# Tracing substitutions in a nanobody against a YhbY-family protein

The starting design was a 116-residue nanobody (VHH) set against a largely helical face of its target, a YhbY-family RNA-binding protein from Amygdalobacter. All structures here were modeled, and the effects on binding are estimates that no experiment has tested.

Target, possibly one domain of the protein: MTSKQRAFLIKLSHTLQANCQIGKAGLVEGNLQQLDAMLDKTELVKANVLPTFDTDLRDLANEIAKDIKAEVVIVIGRKIVFYRHSKELAKKGKALVLPR

Starting design: EVKLVESGGGLVQPGGSLRLSCAASGSDFAKFKMGWYRQTPGKQRDLVADIGLLGVTDYGDSVKGRFTISRDNTKNTVYLQMNSLKPEDTAVYYCYGRELGGPPYWGQGTQVTVSS

Predicted starting complex, target first:
């Protein structure tokens, strides 16, 4: 992902609601399945990391991204923005068009 | 906390196959990312394969297409199917597991030796 593409996604993320919660008690298959499904539907997801995670959020973001084949757009405070191209949206002509 | 026990190592000829198993004891197996590393004397542990909570796999470049990782959450077990083995695959193979954001747990290792 280029710096221009990252900046574009960061700008889009400013208007996103954090519709996914990441907590230690709930950071299991179910939470990752929810995040995976949301990425297929929207390509860009903002998640809140609950205070129960006492770890480096950048490292956590990278671990999650690997598990769901996504890219980390930005980590701000306790929020993580993920991006993943959706083949399903692309087939419908609704995938995000990233700048070049 | 989880305890990991590897099995299935041994001596095999080049071109042969082995299946490693790693049994986990603990109620939280489904919360763990599981995987395999290997180590030869005098070198650091190298990633062989890992498998995430959603079944997404990752492989070291030298084993892609030859090794397959899988997991069975009902048996608390992760497997490594090793095909087309080469002498350079000779190593101690370690099972590992970790919760996201948590520390890794390691097994004691199982020796795999590929020699004619």
């Amino acid at each position: 992902m280029t710096s221009k593409q990252r900046a574009f996604l960061i700008k889009l993320s400013h208007t996103l609601q954090a519709n996914c919660q990441i907590g230690k008690a709930g950071l299991v298959e179910g939470n990752l399945q929810q995040l995976d499904a949301m990425l297929d539907k929207t390509e860009l997801v903002k998640a809140n990391v609950l205070p129960t995670f006492d770890t480096d959020l950048r490292d956590l973001a990278n671990e999650i991204a690997k598990d769901i084949k996504a890219e980390v757009v930005i980590v701000i405070g306790r929020k993580i923005v993920f991006y993943r191209h959706s083949k399903e949206l692309a087939k419908k002509g609704k995938a995000l068009v990233l700048p070049r | 906390e989880v305890k990991l026990v590897e099995s299935g190592g041994g001596l095999v000829q080049p071109g042969g196959s082995l299946r490693l198993s790693c049994a986990a004891s603990g109620s939280d197996f489904a919360k763990f990312k599981m995987g395999w590393y290997r180590q030869t004397p005098g070198k650091q542990r190298d990633l062989v394969a890992d498998i995430g909570l959603l079944g997404v796999t990752d492989y070291g470049d030298s084993v892609k297409g030859r090794f397959t990782i899988s997991r069975d959450n009902t048996k608390n077990t992760v497997y490594l199917q090793m095909n087309s083995l080469k002498p350079e695959d000779t190593a101690v193979y370690y099972c590992y597991g970790r919760e996201l954001g948590g520390p890794p747990y390691w097994g004691q290792g199982t020796q795999v030796t590929v020699s004619s």

Residues are numbered sequentially along each chain, not by an antibody scheme.

The binder's L53 and L54 in CDR2 and L100 in CDR3 gathered around target L32, while K31 in CDR1 rested on target V28. Nearby, binder K33 formed a salt bridge with target D67, binder D50 and D58 with target K66, and binder R98 with target E63. Each design below changed the parent, meaning the best binder so far.

## 1. D58->E + G101->N

D58 in CDR2 lay against target K66 and paired with its charge, while the backbone of G101 in CDR3 hydrogen-bonded to target E63. The substitutions were predicted to be deleterious, and the parent was kept. No reliable binding pose emerged, so contacts could not explain the loss or assign it to either change.

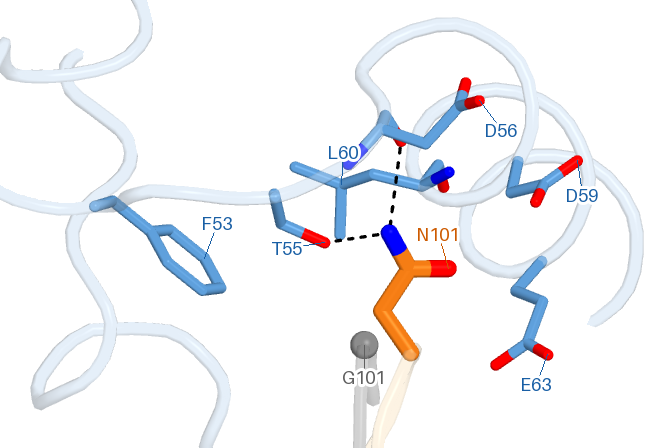
G101->N near target F53, T55 and E63, with the old residue in gray, the new one in orange and the target's residues in blue. In every panel, a dashed line is a polar contact in that particular model; the text goes by what most predictions agree on, which may be fewer bonds.

## 2. K31->F

K31 in CDR1 leaned on target V28. With phenylalanine there, predicted affinity decreased. The binder could not be placed with confidence, leaving it uncertain whether the ring's bulk or the missing charge mattered.

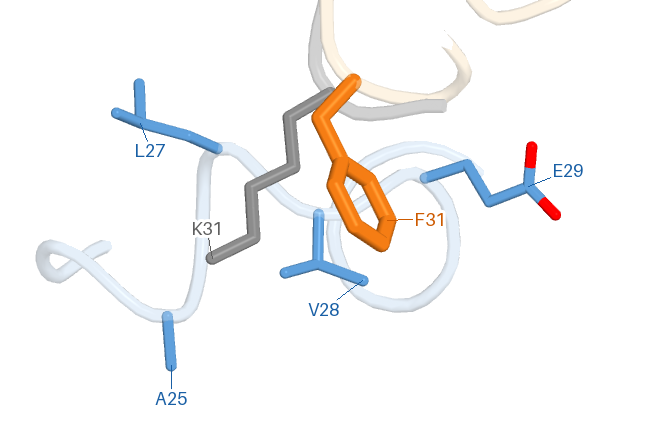
K31->F beside target L27, V28 and E29.

## 3. L100->V

L100 in CDR3 touched target L27, L32 and E63. Shortening it was predicted to be neutral, so leucine stayed. Valine still met target L27 and traded the other contacts for L60, suggesting that this hydrophobic patch allowed more than one packing arrangement.

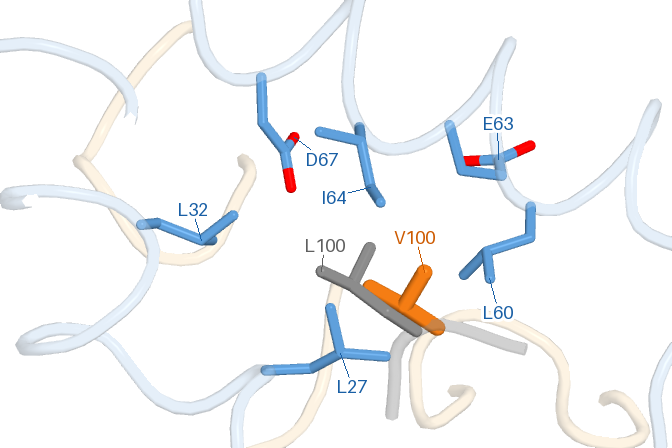
L100->V among target L27, L32, L60 and E63.

## 4. K31->L

Leucine replaced the CDR1 lysine resting on target V28. This was expected to reduce affinity and was not kept. Although leucine might seem a natural partner for valine, there was no dependable pose from which to read a cause.

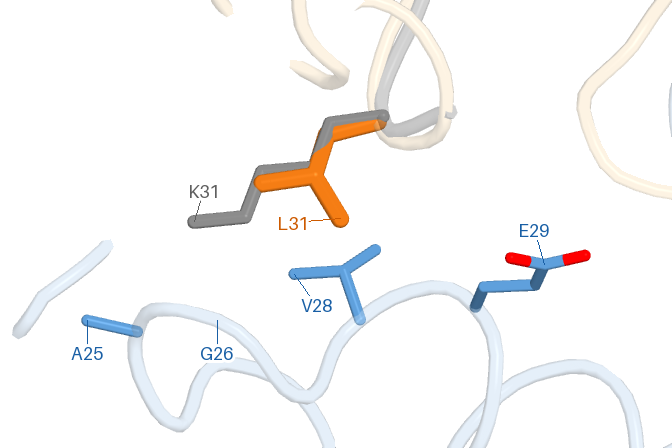
K31->L near target G26, V28 and E29.

## 5. D50->N

D50 in CDR2 formed a salt bridge with target K66. Predicted affinity was about unchanged with the uncharged amide, and the parent stood. N50 had no stable partner, and binder L54 lost touch with target E29 and Q33. The bridge appeared dispensable, perhaps because binder D58 also paired with that lysine.

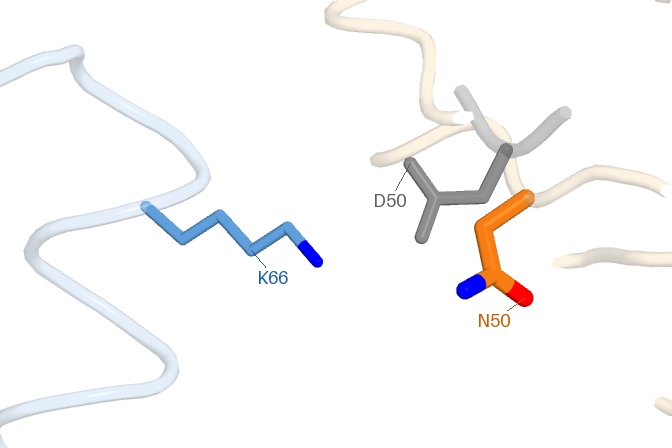
D50->N beside target K66.

## 6. D58->S

D58 in CDR2 met target K66 through both packing and a salt bridge. Serine was predicted to be neutral and was not adopted. It hydrogen-bonded to the same lysine, which may have offset the missing charge, while binder L54 slipped off target E29.

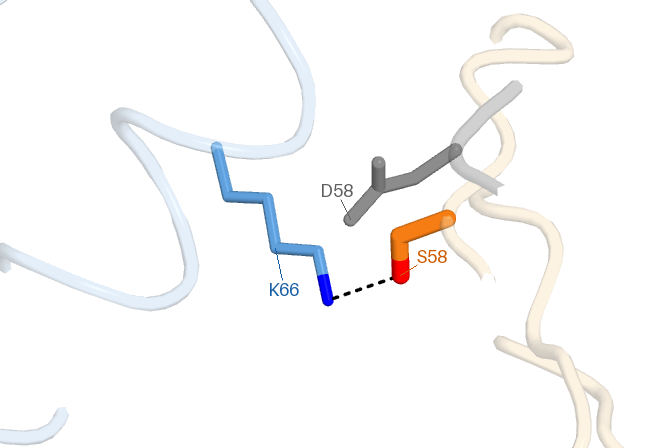
D58->S beside target K66.

## 7. R98->K

R98 in CDR3 paired with E63 on a target helix. Lysine was predicted to boost binding, and this design became the parent. K98 preserved the salt bridge, the backbone of binder G101 gained a hydrogen bond to target T55, and binder L54 left target Q33. The smaller cationic group may have let CDR3 settle more comfortably.

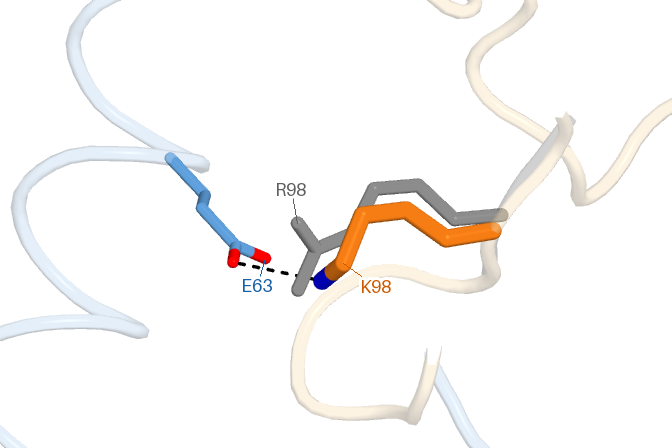
R98->K facing target E63.

## 8. K33->R + G52->Q

In the new parent, K33 in CDR1 sat near the like charge of target K66, and G52 in CDR2 only grazed target D67. Together the substitutions were predicted to diminish binding, and the pair was dropped.

R33 formed a salt bridge with target D67, and Q52 lay against target K66 and D67. However, binder L100 shifted from target L32 toward L60 and I64, binder G101 lost its bond to target T55, and binder D58 no longer packed against target K66. Filling the space beside glycine may have displaced these contacts, although neither substitution was tested alone.

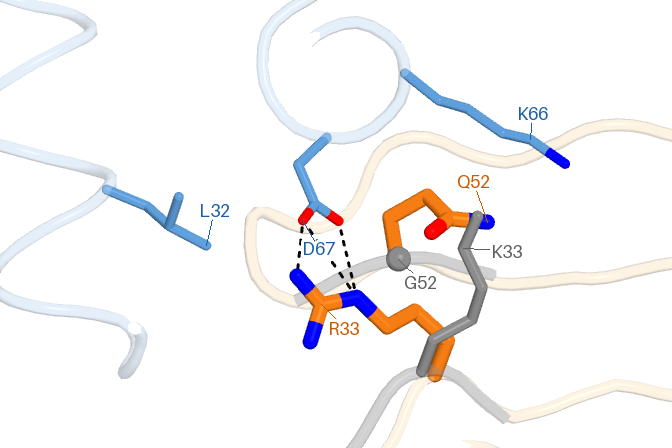
K33->R + G52->Q near target L32, K66 and D67.

## 9. K98->H

K98 supplied CDR3's salt bridge to target E63. Histidine was predicted to be deleterious, so lysine remained. H98 scarcely reached the glutamate, although binder L54 regained target Q33. Histidine is shorter and mostly uncharged at neutral pH, which probably made it a poor partner for the acid.

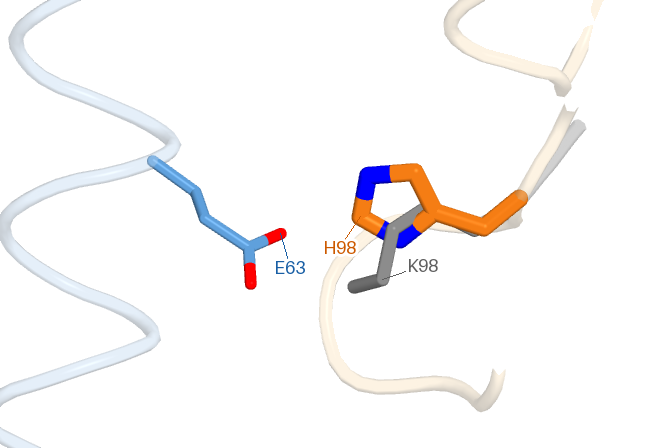
K98->H facing target E63.

## 10. K31->I

K31 in CDR1 still lay against target V28. Predicted affinity decreased with isoleucine, and the parent was retained. I31 found no lasting contact, and binder L53 and L54 lost target V28 and E29, respectively. Binder L100 moved from target L27 to F53, L60 and I64. The branched hydrophobe seemed to loosen this edge of the interface.

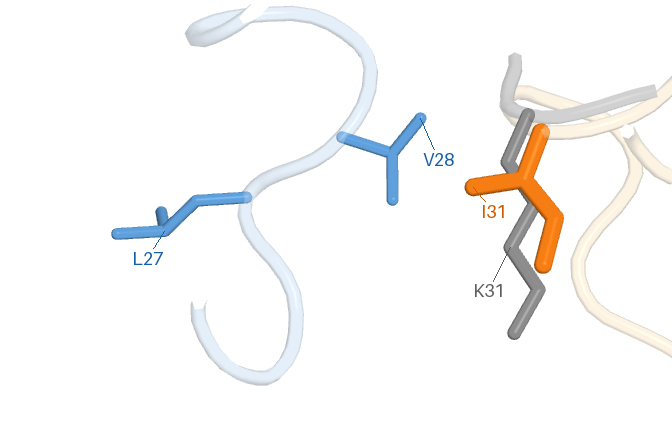
K31->I near target L27 and V28.

## 11. K31->F + G52->L

K31 in CDR1 touched target V28, and G52 in CDR2 brushed target D67. The combination was expected to reduce affinity and was set aside.

F31 made no consistent contact, while L52 pressed against target D67, placing a nonpolar group beside a charge. Binder L54 moved from target E29 to D36, and binder L53 and D58 lost their packing against target V28 and K66, respectively. Phenylalanine had already fared poorly alone, but both changes could have contributed.

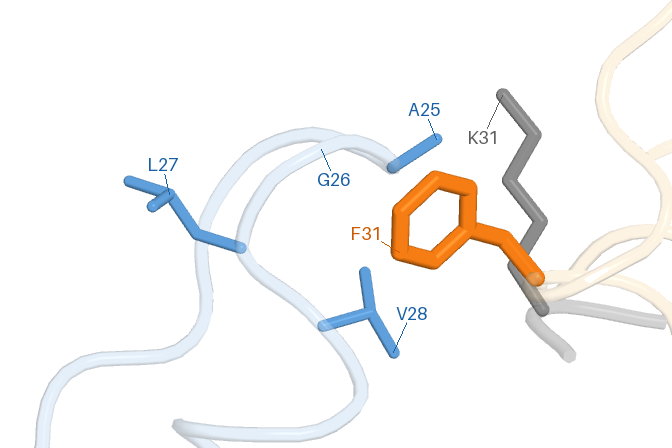
K31->F beside target G26, L27 and V28.

## 12. K33->R + V56->Y

K33 in CDR1 lay near the positive charge of target K66, and V56 in CDR2 touched target K69. Predicted affinity increased, and both substitutions were carried forward.

R33 remained near target K66 but now packed along it and formed a salt bridge with target D67. Y56 lay against target I68 and K69 and hydrogen-bonded to target D36, a site that appeared to suit both ring and hydroxyl. The backbone of binder T57 bonded to target K69, and binder L54 reached target Q33 and D36. These gains apparently outweighed lost packing at target L27, V28 and E29, though neither substitution could be credited alone.

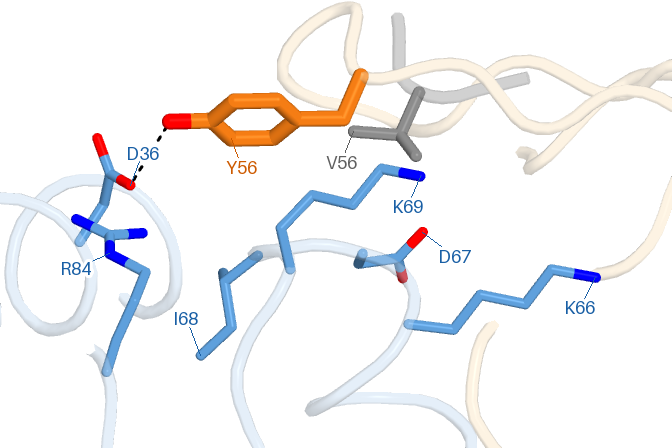
V56->Y among target D36, I68 and K69.

## 13. L53->A + G101->H

L53 in CDR2 covered target L32, while G101 in CDR3 bonded to target E63 through its backbone. The pair was predicted to diminish binding, leaving the parent in place.

A53 had no persistent contact. H101 kept the backbone bond, touched target F53 and T55, and hydrogen-bonded to the latter. Binder L100 exchanged target F53 and L60 for L27, and binder K31 returned to target V28. Losing leucine's hydrophobic cover may have cost more than histidine added, but their effects were not separated.

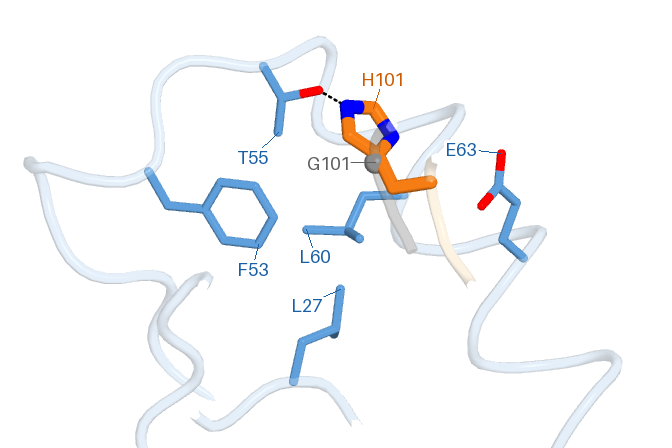
G101->H near target F53, T55 and E63.

## 14. G52->E

G52 in CDR2 made only glancing contact with target D67. Glutamate was predicted to be deleterious, and glycine stayed. E52 formed a salt bridge with target K66 but also pressed against the negative target D67, while binder R33 lost its packing against target K66. Repulsion may have contributed, though crowding would also fit the earlier designs containing uncharged glutamine or leucine here.

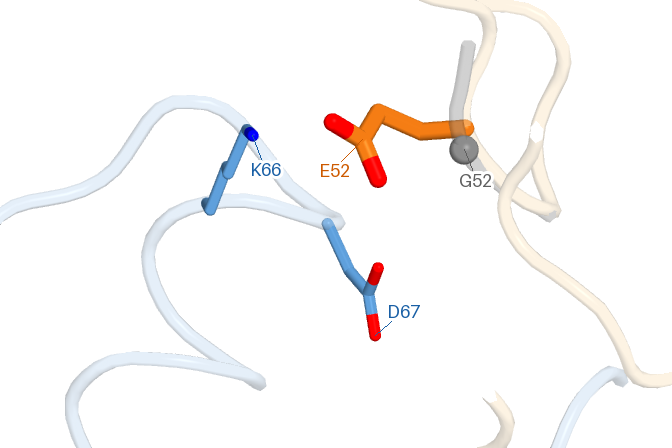
G52->E beside target K66 and D67.

## 15. K31->E + L54->I

In this parent, K31 in CDR1 had no stable partner, and L54 in CDR2 touched target L32, Q33 and D36. The substitutions were expected to enhance affinity, and both entered the parent.

E31 nestled against target G26 and V28 and hydrogen-bonded to the backbone of target V28 and E29, despite the latter's nearby negative charge. I54 kept leucine's contacts, and binder L53 regained target V28. Backbone NH groups at the start of a helix often welcome a carboxylate, which could explain why glutamate engaged where hydrophobes had not. Isoleucine may nevertheless have shared in the gain.

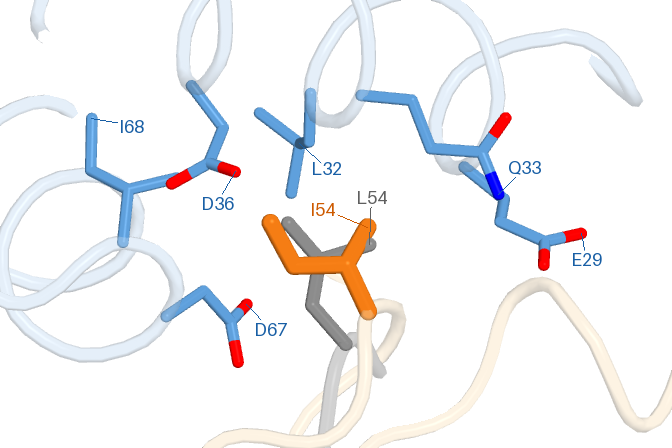
L54->I among target L32, Q33, D36 and I68.

## 16. D50->E

D50 in CDR2 paired with target K66. Lengthening the acid was predicted to be beneficial, making this design the parent. E50 kept the salt bridge, and the backbone of binder L53 gained a hydrogen bond to target D67. Since removing the charge had been neutral in an earlier parent, the benefit probably came from extra reach that let CDR2 sit differently.

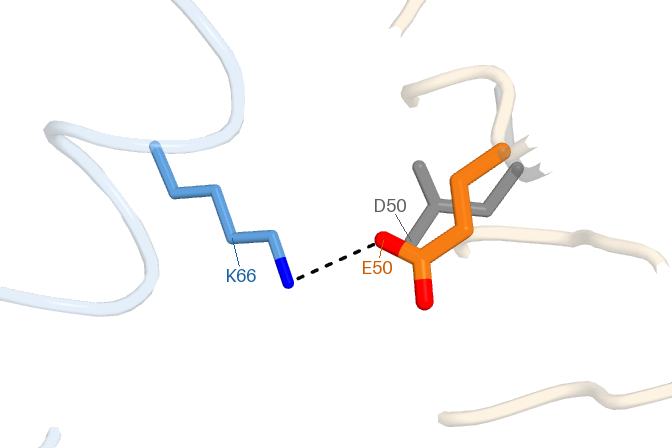
D50->E facing target K66.

## 17. I54->L + K98->N

I54 in CDR2 now touched target L32, Q33, D36 and I68, while K98 in CDR3 paired with target E63. Predicted affinity decreased sharply, and neither substitution was kept.

L54 lost target I68, and N98 offered a hydrogen bond in place of the salt bridge. Binder E31 lost its bonds to the target backbone and its contact with target G26, although binder L100 regained target L27. The missing charge was a plausible cause, as with histidine at binder position 98, but the return to leucine could also have mattered.

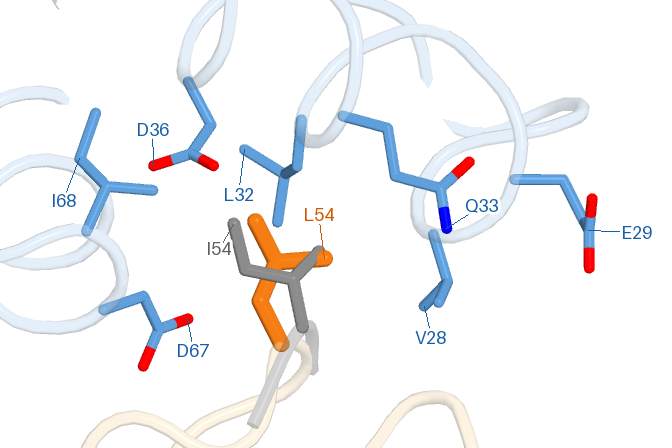
I54->L near target L32, Q33, D36 and I68.

## The resulting nanobody

Design 16 was the best overall, carrying K31->E + K33->R + D50->E + L54->I + V56->Y + R98->K. It was predicted to bind far better than the starting design, and its interface was modeled with confidence.

Final sequence: EVKLVESGGGLVQPGGSLRLSCAASGSDFAEFRMGWYRQTPGKQRDLVAEIGLIGYTDYGDSVKGRFTISRDNTKNTVYLQMNSLKPEDTAVYYCYGKELGGPPYWGQGTQVTVSS

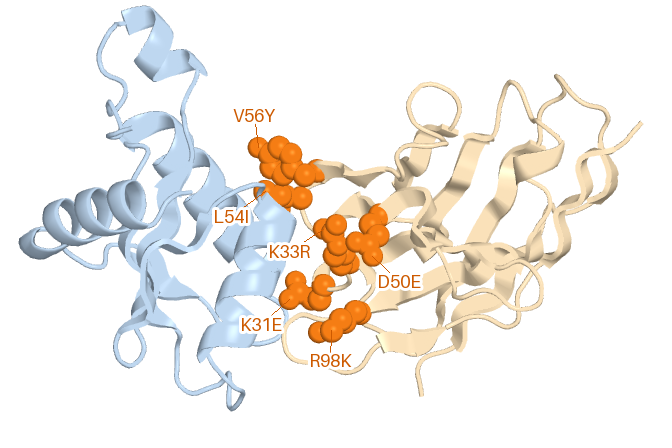
The whole final complex, with the target in pale blue, the binder in pale orange and side chains that differ from the start as orange spheres.

## What this target wants from a binder

The predictions favor complementary charges along the target helix bearing E63, K66 and D67, met respectively by binder K98, E50 and R33. Shape appeared to matter alongside charge, since lysine surpassed arginine at 98 and glutamate surpassed aspartate at 50, each as a lone substitution.

They also favor aliphatic side chains at binder positions 53 and 54 over target L32, tyrosine at 56 reaching target D36, I68 and K69, and glutamate at 31 meeting the backbone of target V28 and E29. The support for binder E31, R33, I54 and Y56 came from paired substitutions. Binder L100, finally against target F53 and E63, tolerated valine early on, while binder D58, finally paired with target K69, tolerated serine. Backbone hydrogen bonds from binder L53, T57 and G101 completed the interface.

The predictions disfavor large hydrophobes at binder position 31, replacing glycine at 52 with a long side chain, and giving up the positive charge at 98. More tentatively, they discourage trimming binder L53 or enlarging G101, changes seen only in pairs. Several designs gained contacts yet lost predicted affinity, so each new contact is best weighed against those it displaces.